User: The target is peptide deformylase from Bacillaceae.
Target sequence: MAVKPVFKFHHPVLKTVCDDIETFDQELLLIAQDMRDTLANYKNGVGLAAPQIGITKRIILIRDQIIVNPVISGAIGEQTVKEGCLSYPGIERQVKRPLSVLVTGRDEHGEEFVSTFKGIEAAIACHEVDHLNGICKVGERTKRVSKTRNKKKKKGA
Starting minibinder: EVREVFERLIKFLEKLQGPKYGRRYRPGEFMDDIREDYGDQFSPEDLEEYEELKERFRELFRRR

Predicted structure:
């Protein structure tokens, strides 16, 4: 049980497409606990993916739920969410996500389940699954956030 | 296919009280749990939709 370093942008592990977990053993349970301990170390951390701590396996944590081999099996609606990422400190980006998702996967003991998420949790699920595919939308294009500039919005100029 | 059936379920549940987000369901018992959670709210039309969705989900999970 340990808090692990969270790898930051530019580290190649964040660009890795992760492998499925095939064996549900004690090592998996230790990884799951390390992810929980690591996320808990961040005051406002709400999700984590295993590659962020150097594990190239398909394991995510959404709030308090470990999901192994997660698949977003259904999606409906659309929202825009201001997302941050522990691997890109100080950066936030508006990202389009489904409003609601159905996620299938297994727990750390190998039991299959389905869950639904809406709003922020749906966005967290998509964000963490992106990490398993070597993707982080927070890091694609970042406009410096200005506290005094009006209107910005033009697009990522 | 699978995504379309799940999206139809989400729309159905949102019409009622909305899904119990974050709850874990076992795939083979998923629709039975939905009936337990929401069945007292079904109109006759809701019951028909539920039974169709239940059959579609059973077919999908059987193929897995």
């Amino acid at each position: 049980m340990a808090v692990k370093p969270v790898f930051k942008f530019h580290h190649p592990v964040l660009k890795t497409v992760c492998d499925d977990i095939e064996t549900f053993d004690q090592e998996l349970l230790l990884i799951a606990q390390d992810m929980r301990d690591t996320l808990a170390n961040y005051k406002n951390g709400v999700g984590l993916a295993a590659p962020q701590i150097g594990i190239t396996k398909r394991i995510i944590l959404i709030r308090d739920q470990i999901i192994v081999n997660p698949v977003i099996s259904g999606a409906i609606g659309e929202q825009t969410v201001k997302e941050g990422c522990l691997s890109y400190p100080g950066i936030e980006r508006q990202v389009k996500r489904p409003l609601s998702v159905l996620v299938t996967g297994r727990d750390e003991h190998g039991e299959e389940f389905v869950s639904t998420f809406k709003g922020i949790e749906a966005a967290i699920a998509c964000h963490e699954v992106d990490h398993l595919n070597g993707i982080c939308k927070v890091g694609e294009r970042t406009k410096r956030v200005s506290k005094t500039r009006n209107k910005k919005k033009k697009k990522g100029a | 296919e699978v995504r379309e059936v799940f999206e139809r379920l989400i729309k159905f549940l949102e019409k009622l009280q909305g899904p119990k987000y974050g709850r874990r369901y076992r795939p083979g018992e998923f629709m039975d749990d939905i009936r337990e959670d929401y069945g007292d709210q079904f109109s006759p039309e809701d019951l028909e939709e539920y039974e169709e969705l239940k059959e579609r989900f059973r077919e999908l999970f059987r193929r897995r």

Model: All structures and binding effects discussed here are computed, not measured.

User: What does F61E do in the binder's third helix?

Model: It gives a large predicted loss. Phe61 only grazes the target's Val114, and the mutant has no reliable docked structure. A charge may be poorly tolerated in place of this hydrophobic ring.

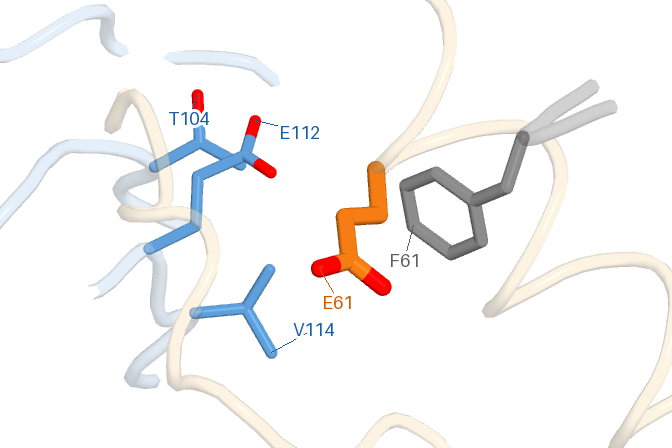
F61E overlaid on the earlier pose near Thr104, Glu112 and Val114, with the old side chain gray, the new one orange and target residues blue. These views use one predicted model apiece and draw its polar contacts as dashes; the text goes by what most predictions agree on, which may be fewer bonds.

User: And R23L, in the binder's strand?

Model: This change is expected to reduce affinity sharply. Arg23 hydrogen-bonds to the target's Ser115 through its backbone, which leucine could also do, yet the mutant cannot be placed with confidence. The contacts leave the loss unexplained.

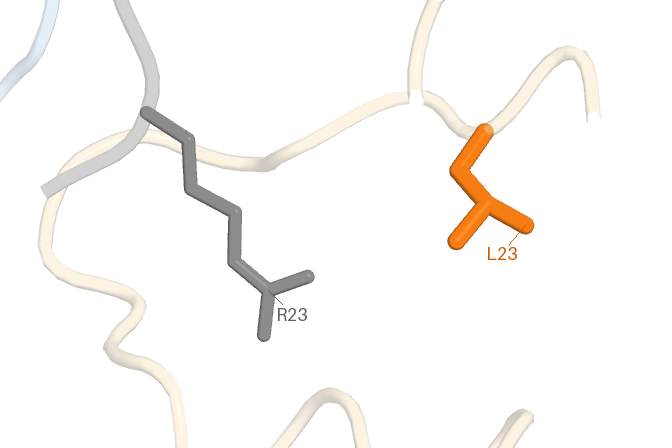
R23L overlaid on the earlier pose, with no target residue close enough to show.

User: What about R24H next door?

Model: The mutant underperforms in silico. Arg24 hydrogen-bonds to the target's Gln65 and the backbone of Ile66, and rests against Phe113. With histidine the binding mode becomes uncertain, plausibly because the shorter side chain cannot span those partners.

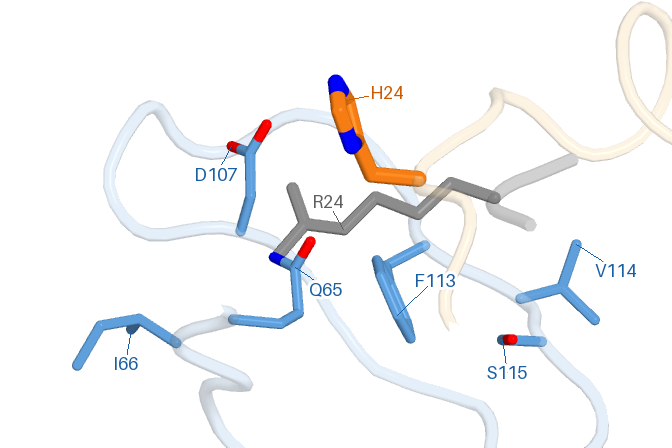
R24H with target residues including Gln65, Ile66 and Phe113.

User: How does R23N fare?

Model: It is computed to be strongly unfavorable. No dependable complex emerges, so the fate of the backbone bond to the target's Ser115 is unknown. A small polar side chain replaces arginine no better than leucine does.

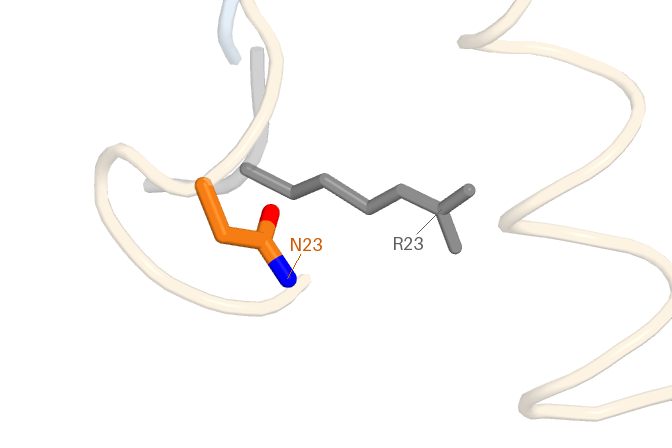
R23N, with no target residue within drawing range.

User: What happens with F61V?

Model: It brings a predicted gain and becomes the baseline. Val61 gives up the faint touch on the target's Val114 and makes no persistent target contact, while the binder's Glu7 gains a hydrogen bond to the backbone of the target's Ala75. Given the glutamate result, a compact hydrophobic residue may help indirectly, through the binder's own packing.

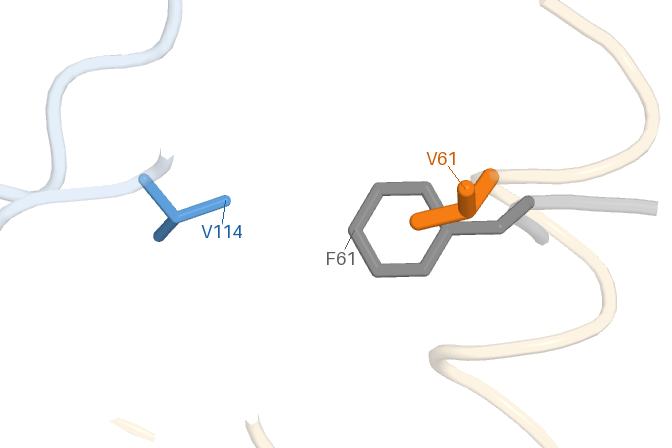
F61V beside the target's Val114.

User: And Y21W, in the loop before the strand?

Model: Affinity is expected to fall, so Tyr21 stays. Tyrosine lies against the target's Thr116, Phe117 and Lys118, and the larger tryptophan keeps these and also reaches Ser100. The added contact does not account for the loss.

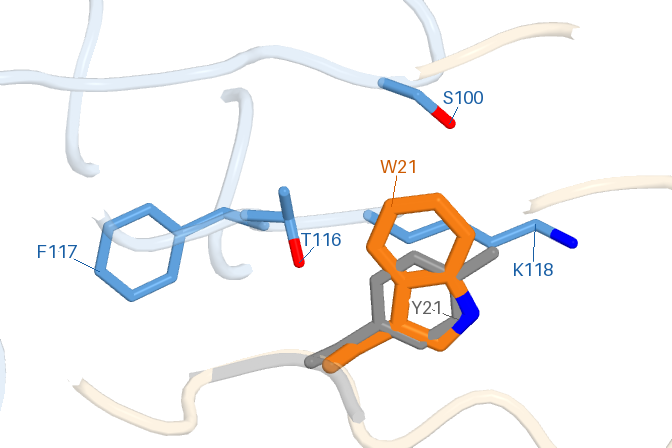
Y21W with the target's Ser100, Thr116, Phe117 and Lys118.

User: What does R23V give?

Model: A large predicted loss. Arginine's backbone bond to the target's Ser115 gives way to an unresolved binding mode. Valine generally suits strands, so strand preference alone is unlikely to be what this position needs.

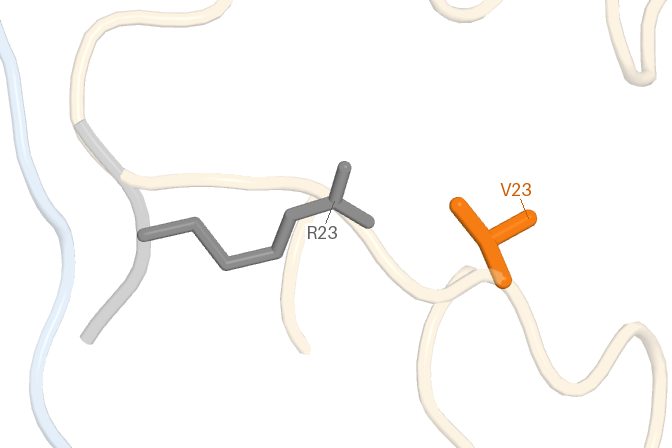
R23V overlaid on the earlier pose, with no target residue near enough to draw.

User: Suppose R3V, F6Y and R26E come together?

Model: The mutant underperforms badly in silico and has no trustworthy placement. In the baseline, Arg3 skims the target from Ile72 to Ala75, Phe6 sits against Ser73 and Leu102, and Arg26 brushes Glu111 and Glu112. Glu26 could repel those glutamates, and tyrosine's hydroxyl may be awkward to bury, but no change is isolated.

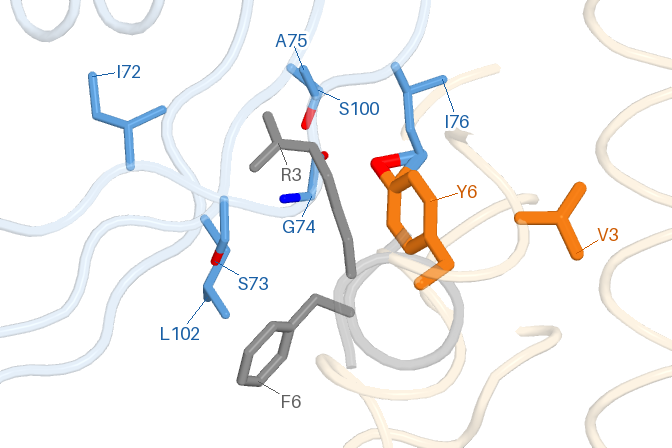
F6Y and R3V with target residues including Ile72, Ser73, Gly74, Ala75 and Leu102.

User: How about L9R, L13E and R23E?

Model: Together they are computed to be highly unfavorable, with no convincing complex. The binder's Leu9 and Leu13 lightly touch the target's Leu102 and Thr116, respectively, and charges there may disturb the first helix's hydrophobic face. Losing Arg23, with its bond to the target's Ser115, could also be enough.

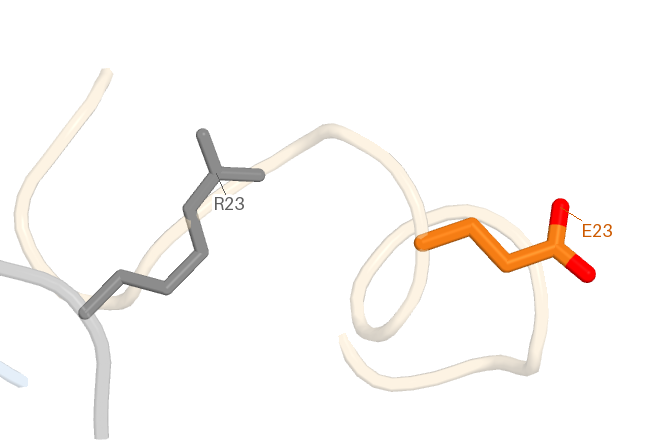
R23E overlaid on the earlier pose, without any target residue in drawing range.

User: And R23H with Y25V and F57E?

Model: This combination is expected to reduce affinity greatly. In the baseline, the backbones of Arg23 and Tyr25 bond to the target's Ser115 and Val114, respectively, and Phe57 grazes Val114. The mutant's docking is uncertain, and the cost cannot be divided between losing the arginine and losing the aromatic rings.

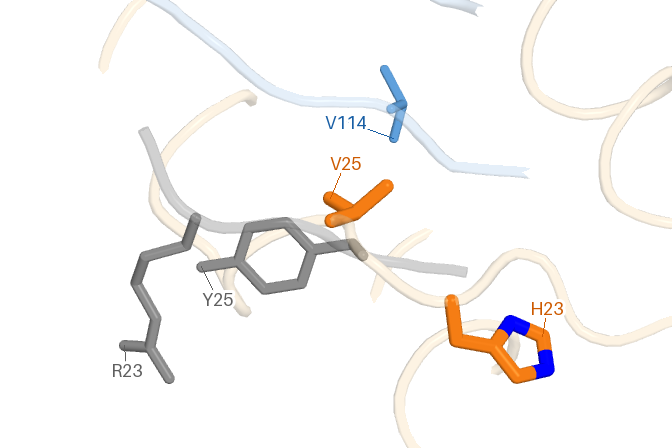
Y25V and R23H with the target's Val114.

User: What comes of I10L, Y21W and F30L?

Model: The mutant outperforms the baseline in silico, and all three changes carry forward. Leu10, in the first helix, keeps isoleucine's contacts with the target's Gly74, Ile76, Val101 and Leu102 and adds Ser100 and Thr116. Trp21 again adds Ser100, and Leu30, in the second helix, meets Val114 as phenylalanine did.

Elsewhere, the binder's Phe6 gains contact with the target's Thr104, and its Glu14 with Ile76, while the Arg23 bond to Ser115 and the Pro27 contact with Val114 disappear. Leucine may fit the target's strands better at position 10, but no single change can take the credit. Y21W alone was a predicted loss, so it either depends on context or is outweighed.

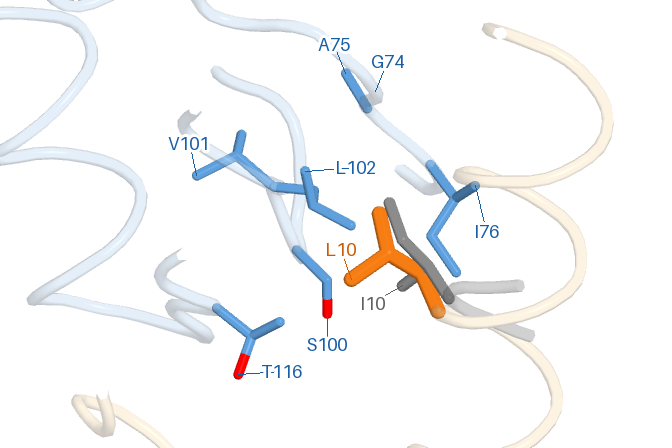
I10L among target residues including Gly74, Ile76, Ser100, Val101, Leu102 and Thr116.

User: What is the effect of R26I, just after the strand?

Model: The predicted loss is large. Arg26 makes only glancing contact with the target's Glu112, yet isoleucine leaves the complex poorly defined. A positive charge probably suits this acidic patch, which would also fit the earlier mutant containing R26E.

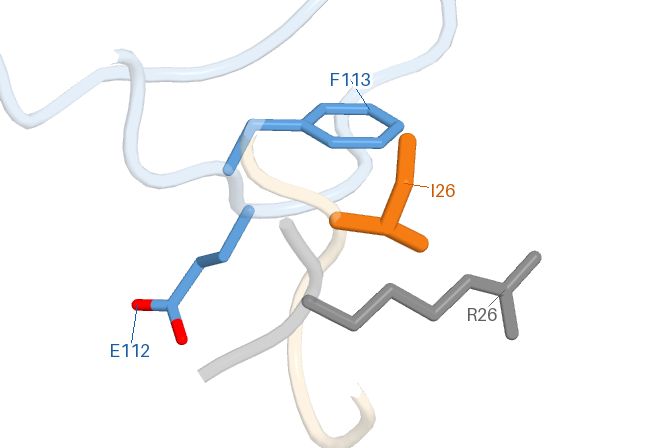
R26I overlaid on the earlier pose near the target's Glu112 and Phe113.

User: And P19V, in the loop after the first helix?

Model: It is computed to be favorable and joins the baseline. Neither proline nor valine holds a lasting contact with the target, so contacts offer no explanation. Removing proline's backbone constraint may let the loop settle differently.

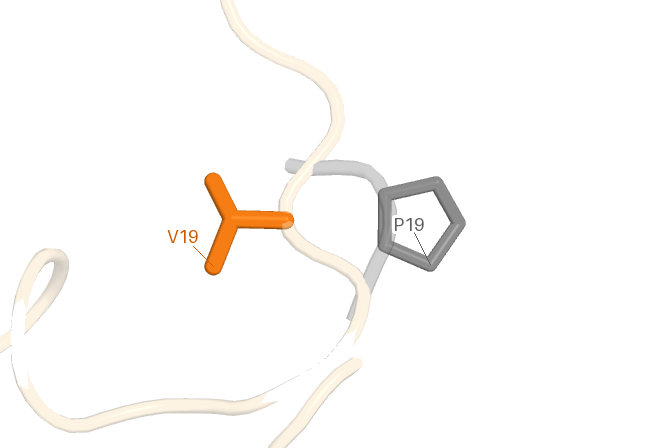
P19V with the old binder overlaid on the new pose and no target residue close enough to show.

User: What do F6Y, E7D and L10I do together?

Model: They underperform by a wide margin in silico, leaving no reliable binding mode. In the baseline, Phe6 covers the target's Ser73, Leu102 and Thr104. Glu7 lies along Gly74 to Ile76 and bonds to the Ala75 backbone, and Leu10 spans from Gly74 to Thr116 across neighboring strands. Aspartate may be too short for that bond, and both mutants containing F6Y fare poorly, but the individual effects remain unknown.

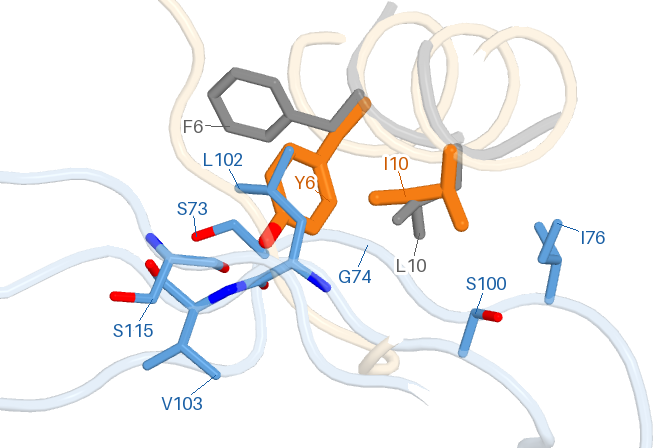
L10I and F6Y overlaid on the earlier pose with target residues including Ser73, Gly74, Ile76, Ser100 and Leu102.

User: How does L10F compare?

Model: Expect much lower affinity. Phe10 keeps the target's Ile76, Ser100, Val101 and Thr116 but loses Gly74, Ala75 and Leu102. The binder's Arg3 loses its bond to the Ile72 backbone and its contact with Gly74, while Phe6 trades Thr104 for Gly74. The Arg23 bond to Ser115 returns without making up the difference. The ring seems too bulky, shifting the helix on the target.

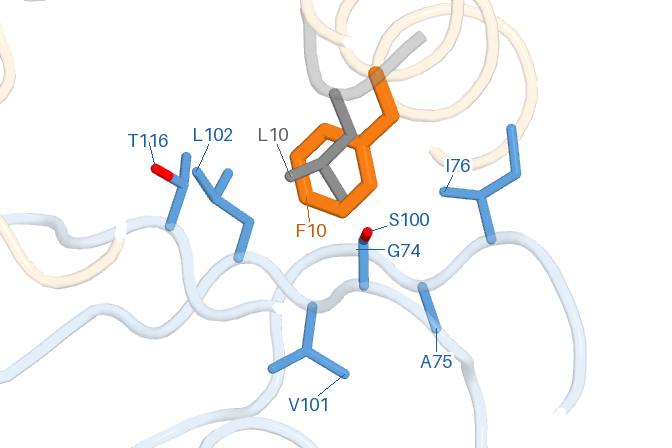
L10F among target residues including Gly74, Ala75, Ile76, Leu102 and Thr116.

User: And V2D, near the binder's N-terminus?

Model: This change is expected to enhance affinity and is kept. Neither residue engages the target consistently, and the binder's Leu10 loses its contact with the target's Ala75, so the interface does not explain the gain. Aspartate often stabilizes the start of a helix, which may apply here.

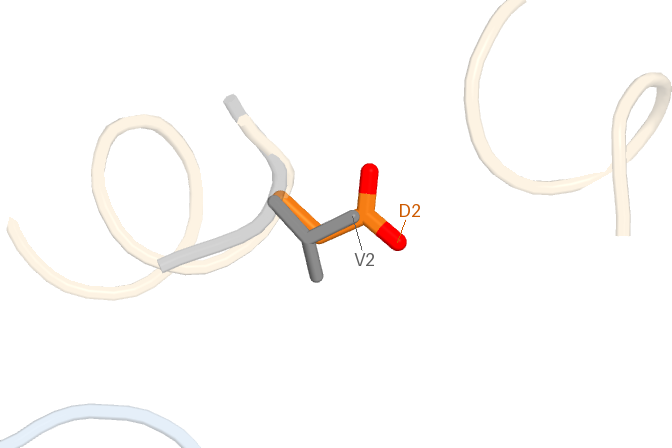
V2D, with no target residue near enough to appear.

User: Which design is best overall, and what does this target want?

Model: The best carries V2D, I10L, P19V, Y21W, F30L and F61V. It far outperforms the starting design in silico, with a confidently predicted interface.
Final sequence: EDREVFERLLKFLEKLQGVKWGRRYRPGELMDDIREDYGDQFSPEDLEEYEELKERFRELVRRR

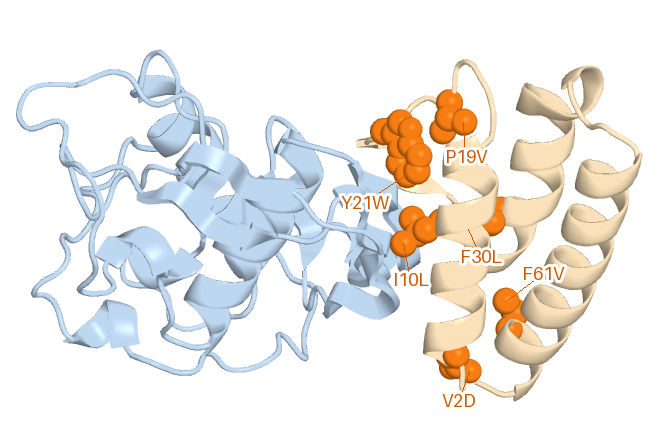
The whole final complex, with the target pale blue, the binder pale orange and side chains that differ from the start as orange spheres.

The predictions favor a helix lying across the target's strands. Leucine at binder position 10 fits among the target's Gly74, Ile76, Ser100 to Leu102 and Thr116. It is flanked by aromatic Phe6 and by Arg3 and Glu7, whose long polar side chains reach the target backbone at Ile72 and Ala75. In the following loop, an aromatic residue at 21 covers the target's Thr116 to Lys118, with tryptophan favored only alongside other changes.

They also favor strand pairing, with the binder's Gly22 and Tyr25 bonding backbone to backbone with the target's Thr116 and Val114, and hydrophobic Leu30 against Val114. Arginine is preferred at 24, reaching the target's Gln65 and Ile66, at 26, where it forms a salt bridge with Glu111 in the final model, and at 23, for reasons the contacts do not reveal. Away from the interface, the models prefer Asp2, Val19 and Val61.

The predictions argue against replacing Arg23, Arg24 or Arg26, placing a bulky ring at 10 or putting an acid at 61. On the weaker evidence of combined changes, they also disfavor tyrosine at 6 and charges at 9, 13 or 57.